Mutating a nanobody against an addiction module component

The target is an addiction module component from Rhodospirillales: MSDVPVPTRQEIVDLLQAVLEGNSSRLAAAEWAAEVQENIESEDPEAVDPEMWHLLRLAASLDVKSGEAYLHSDNDIRDWIEGRK

The starting nanobody, numbered sequentially along its chain like the target: QVQLVESGGGLVQAGGSLRLSCAVSGRSFRIYSFGWFRQAPGKEREFVAGITGYGDSTYVADSAKGRFTISRDNAKNSVYLQMDSLKPEDTALYYCAARVGFTVSTLGEEEKYNYWGQGTQVTVSS

The structures and binding effects described here all come from prediction rather than measurement.

The first design pairs S28T with Y54N. In the binder's CDR1, S28 lies against target E11 and hydrogen-bonds to D14. In CDR2, Y54 rests on target V4, P5, P7 and W32 and hydrogen-bonds to E11. Does the pair reduce predicted affinity? Yes, it does, and the starting design remains the running best. The variant has no reliable pose to inspect. Losing a broad ring from a hydrophobic patch could be costly, but either mutation may be responsible.

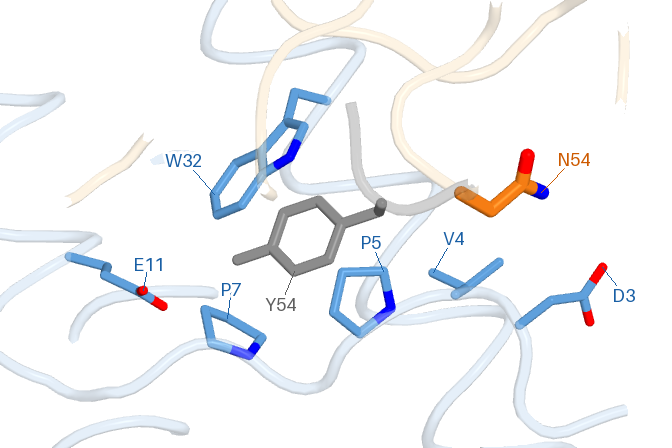
Y54N near target V4, P5, P7, E11 and W32, with the old side chain gray, the new one orange and target residues blue. Throughout, dashed lines are the polar contacts of just the one model drawn; the description keeps to bonds found in a majority of the models.

Next come Y54I and F102Y. Besides replacing the same tyrosine, this alters a CDR3 phenylalanine that sits against target W32, E35 and V36. Is the combination beneficial, detrimental or neutral? Detrimental, by prediction. Again the binding geometry is uncertain. Branched isoleucine may be a poor substitute for a flat ring, or the added hydroxyl at 102 may be hard to accommodate.

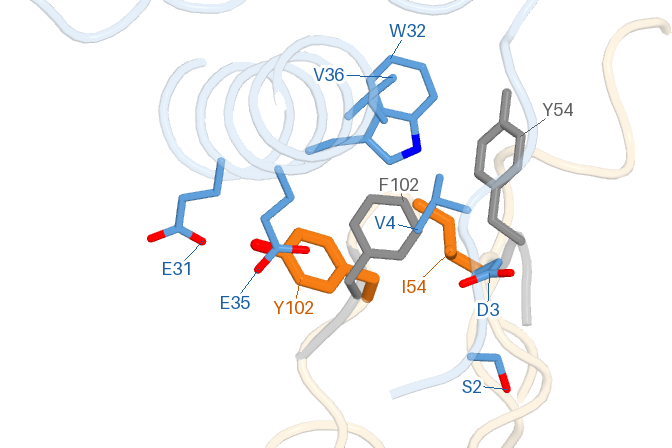
Y54I and F102Y laid onto the earlier pose, near target V4, W32, E35 and V36.

Y115S shrinks a CDR3 tyrosine that both touches and hydrogen-bonds to target N23. Is this variant worse at binding than the running best? No, it is predicted to be about equivalent, and it is not kept. Serine hardly reaches N23, and CDR1 loses contacts, including the salt bridge from R27 to target D14. The backbone of binder Q1 gains a hydrogen bond to target E21, which may compensate. A ring at 115 appears dispensable here.

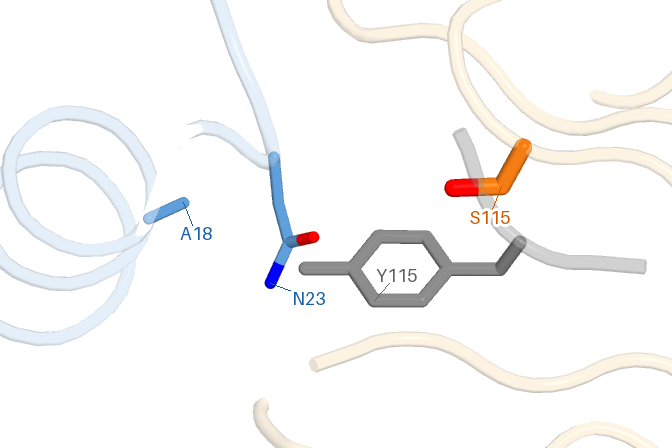
Y115S beside target A18 and N23.

T103F and N114Y put aromatic rings into CDR3, where T103 only grazes target E31 and N114 leans on target N23. Are they deleterious to binding? Yes, the pair is predicted to bind less well. No dependable pose emerges. Large rings may suit these polar surroundings poorly, though the effects of the two cannot be separated.

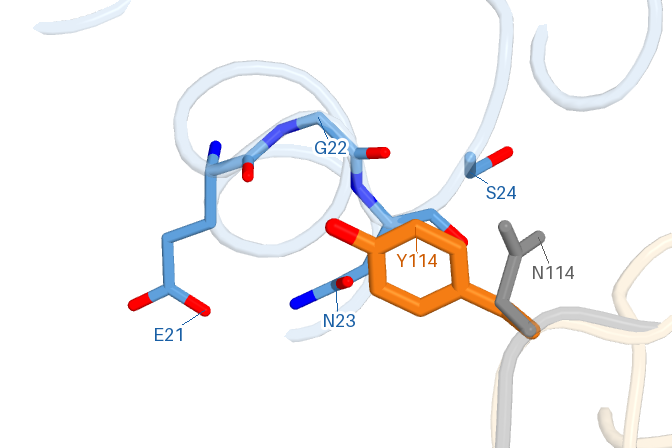
N114Y laid onto the earlier pose, near target E21, G22, N23 and S24.

Y54F removes the hydroxyl from the binder ring that hydrogen-bonds to target E11, while Y115W enlarges the ring beside target N23. Do they reduce affinity? No, they raise it in the prediction, and this design becomes the running best. F54 stays on target P5, P7 and W32, and W115 on N23, although neither keeps the tyrosine's hydrogen bond. Binder R27 picks up target Q10, while I31 trades target W32 for D14. Those hydrogen bonds seem expendable, perhaps because water can replace them, but neither mutation can take the credit alone.

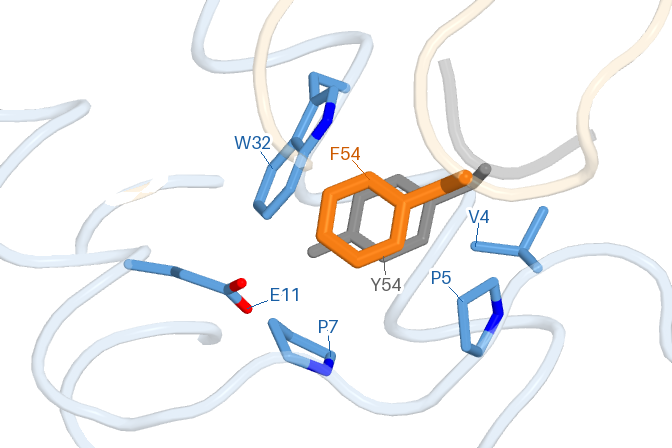
Y54F among target V4, P5, P7, E11 and W32.

With F54 and W115 in place, the next design adds I31L and S57M. In CDR1, I31 nestles against target E11, D14 and L15, whereas S57 in CDR2 has no lasting contact. Which label fits: beneficial, detrimental or neutral? Strongly detrimental, according to the prediction. The complex cannot be placed with confidence. Position 31 is the likelier cause because it sits in the interface, but this pair does not establish that.

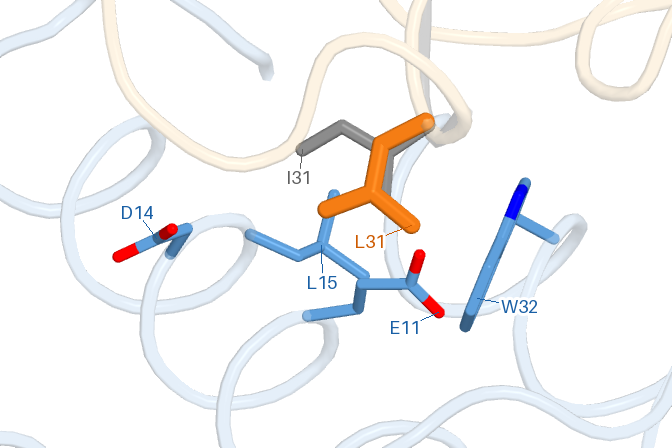
I31L laid onto the earlier pose, near target E11, D14, L15 and W32.

F54N, on its own, replaces the binder ring lying on target P5, P7 and W32 with a small polar amide. Is the variant worse than the running best? Yes, its predicted binding is weaker. It has no trustworthy pose, but in this background the ring seems to supply packing that asparagine cannot replace.

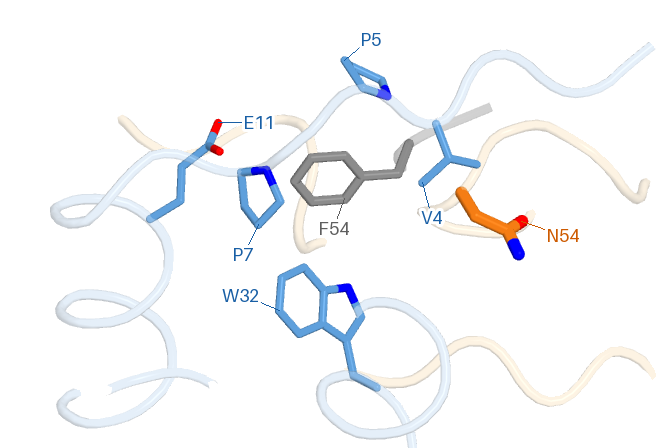
F54N near target V4, P5, P7, E11 and W32.

G53A adds a methyl group to a CDR2 glycine with no steady hold on the target. Is that deleterious? Yes, the prediction counts against it. The pose shifts, and alanine only brushes target W32. Binder I31 gains contact with W32 and V100 with target L15, while R27 leaves target Q10. These contacts do not readily explain the loss; the loop may need glycine's backbone freedom.

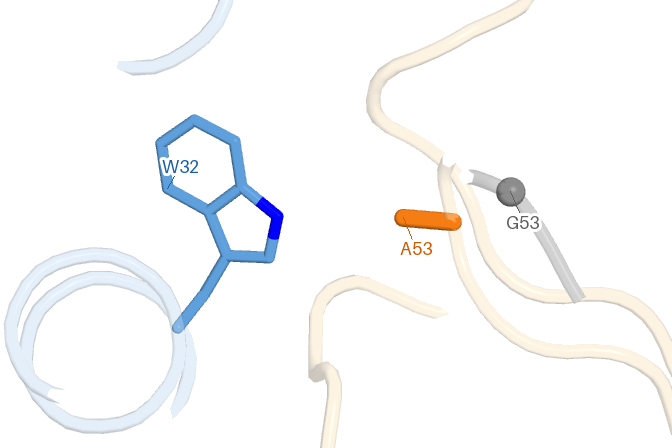
G53A beside target W32.

G101R changes another glycine without a persistent target contact, this time in CDR3. Does it reduce affinity? Yes, the predicted drop is large. The variant settles into no convincing pose. An acidic target might seem to welcome arginine, but a long side chain here may crowd the area around target W32 or distort the loop.

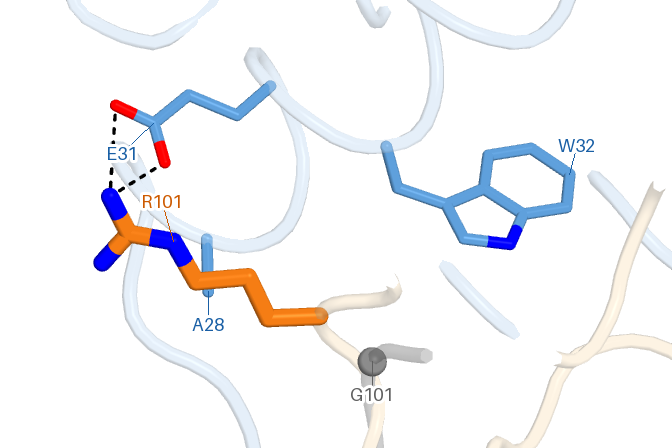
G101R near target A28, E31 and W32.

I31N makes the binder side chain against target E11, D14 and L15 polar. Is it beneficial, detrimental or neutral? It is predicted to be highly detrimental. Without a credible pose the reason is an inference: asparagine has neither isoleucine's shape nor its hydrophobic surface, and burying an amide costs favorable interactions with water.

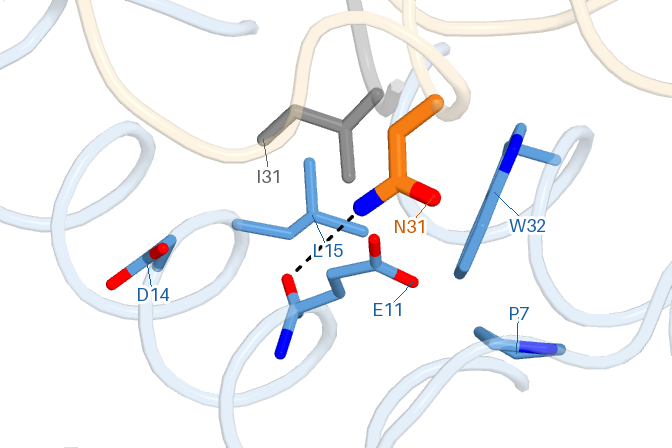
I31N among target P7, E11, D14, L15 and W32.

Now F54N is combined with V100L. In the running best, F54 covers target P5, P7 and W32, and V100 in CDR3 touches target S24. Is this variant the worse binder? No, it is predicted to be better, and both mutations are carried forward.

The pose shifts. L100 reaches target L15, A28 and W32, a hydrophobic patch well suited to leucine. N54 touches target P5 and hydrogen-bonds to D3, including backbone to backbone. Binder I31 regains target W32, and F102 adds contact with target P5 and a backbone hydrogen bond to E35, while CDR1 gives up some packing. Since F54N alone fared worse, V100L makes the difference in this pairing, probably by supporting a pose in which asparagine is useful. V100L by itself is untested.

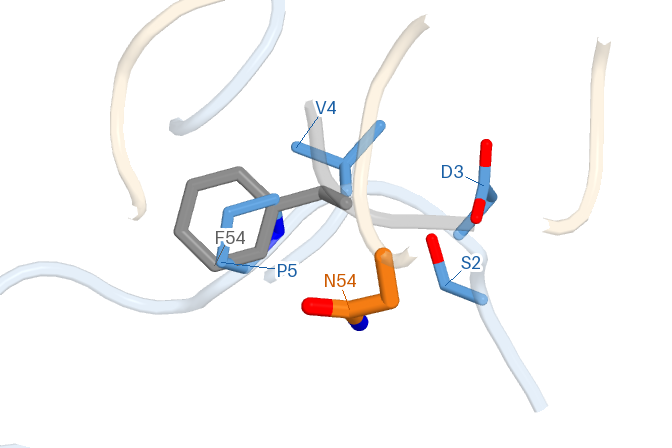
F54N near target S2, D3, V4 and P5, with the old binder laid onto the new pose.

I31L returns, alone this time. In the shifted pose, binder I31 sits against target E11 and W32. Is the swap deleterious? Yes, severely so in the prediction, which offers no well-defined pose. Leucine is as large as isoleucine and similarly hydrophobic, but branches farther from the backbone. Together with the other substitutions at 31, this suggests that the site needs isoleucine's particular shape.

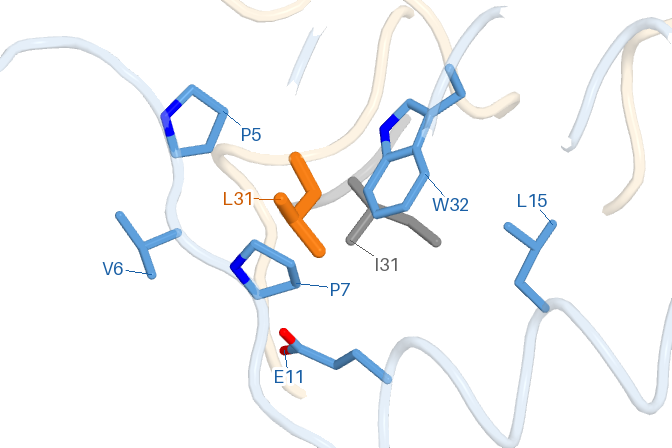
I31L near target P7, E11, L15 and W32.

G101L and F102L change neighbors in CDR3. G101 just skims target W32 and E35, while F102 spreads over target V4, P5, W32 and E35 and hydrogen-bonds to E35 through its backbone. Do the leucines reduce affinity? Yes, predicted affinity falls sharply. L101 scarcely meets W32, and L102 keeps only its packing on W32, losing the hydrogen bond. Binder Q1 gains contact with target N23. As with arginine, a side chain at 101 may disturb the loop, though either leucine could be at fault.

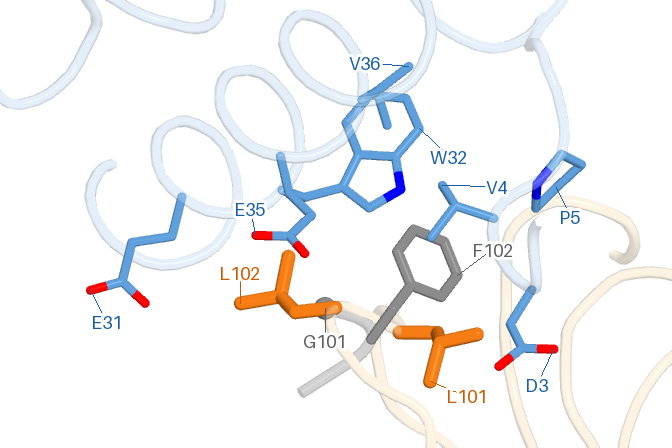
G101L and F102L near target V4, P5, W32 and E35.

F102G removes that binder ring altogether, and with it the side chain covering target V4, P5, W32 and E35. Is this beneficial, detrimental or neutral? Beneficial, by a large predicted margin, making it the new running best. G102 keeps the backbone hydrogen bond to target E35, although binder T103 loses its own bond to that residue. Binder N54 gains a hydrogen bond to the backbone of target S2, and binder Q1 and V2 engage target N23, the latter through a backbone hydrogen bond. The ring may have hindered the overall fit despite its contacts, or glycine may let the loop bend more comfortably.

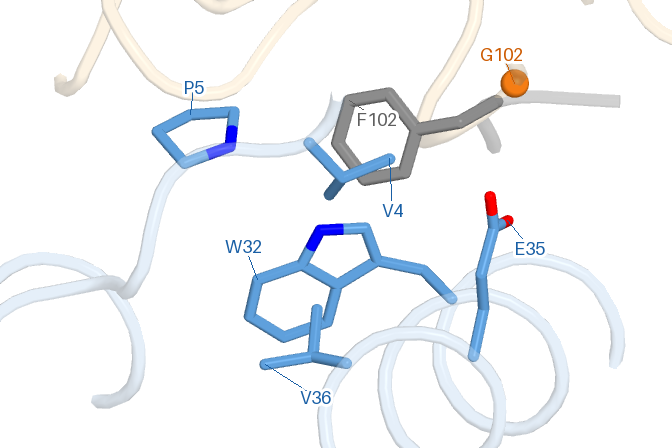
F102G near target V4, P5, W32, E35 and V36.

T103N and K112R are mild changes in CDR3. T103 lightly contacts target D3 and E35, and K112 forms a salt bridge with target E31. Is this variant worse than the running best? Yes, it is expected to bind more weakly. N103 settles against D3, but R112 makes no stable target contact despite keeping the positive charge. The lost salt bridge is a plausible cause, though neither mutation is tested alone.

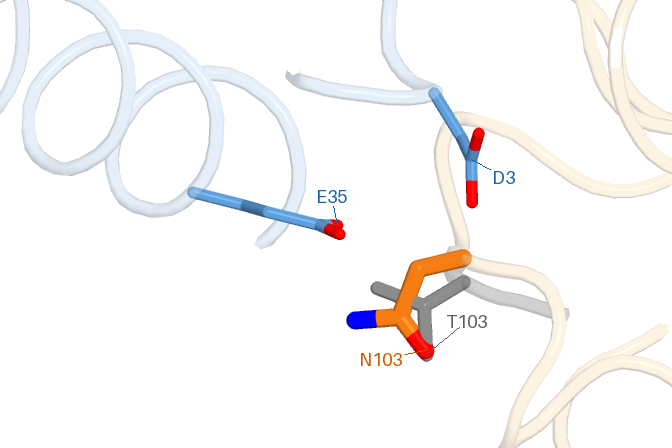
T103N beside target D3 and E35.

N54Y restores the original CDR2 tyrosine. The asparagine it replaces hydrogen-bonds to the backbone of target S2 and D3 and lies against D3 and P5. Is the reversion deleterious? Yes, with a large predicted loss. Y54 contacts target P5, V6 and P7, and binder R30 regains packing on target E11. However, the hydrogen bonds at 54 disappear, binder T52 and V104 let go of target D3, and binder V2 loses its bond to target N23. A ring that suited the earlier pose now seems to disrupt the grip on the target's N-terminus.

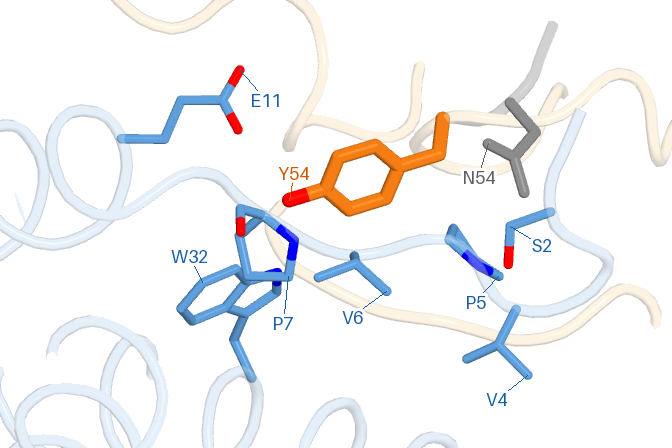
N54Y near target S2, P5, V6 and P7.

The best design overall carries Y54N, V100L, F102G and Y115W. It has a confidently modelled interface and is predicted to bind far better than the start: QVQLVESGGGLVQAGGSLRLSCAVSGRSFRIYSFGWFRQAPGKEREFVAGITGNGDSTYVADSAKGRFTISRDNAKNSVYLQMDSLKPEDTALYYCAARLGGTVSTLGEEEKYNWWGQGTQVTVSS

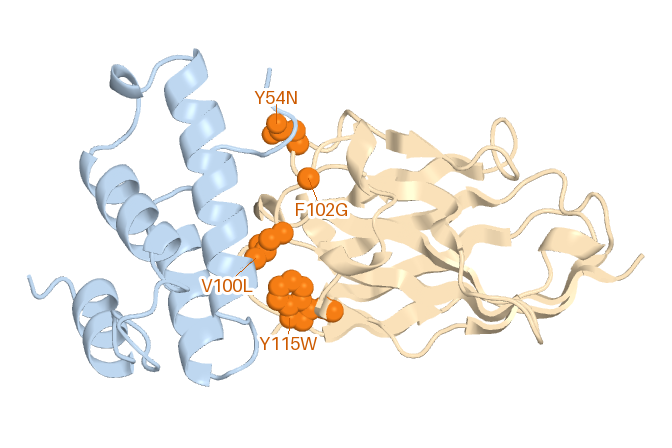
The whole final complex, with the target pale blue, the binder pale orange and side chains that differ from the start shown as orange spheres.

For this target, the predictions favor a closely fitted hydrophobic center: binder isoleucine 31 against target E11 and W32, and leucine 100 against target L15, A28 and W32. With that leucine present, position 54 favors asparagine, which bonds to the backbone of target S2 and D3, supported at D3 by binder T52, S57 and V104. With valine at 100, an aromatic ring does better at 54.

Polar contacts surround this center. Binder S28 hydrogen-bonds to target D14, and binder R30 and K112 form salt bridges with target E11 and E31, respectively. Tryptophan 115 lies on target N23 and S24, though its own contribution is not isolated. Glycine is favored at binder positions 53, 101 and 102, with the last holding target E35 through its backbone. The predictions argue against adding bulk at those glycines, replacing I31 even with leucine, or returning tyrosine to 54 once the pose has shifted.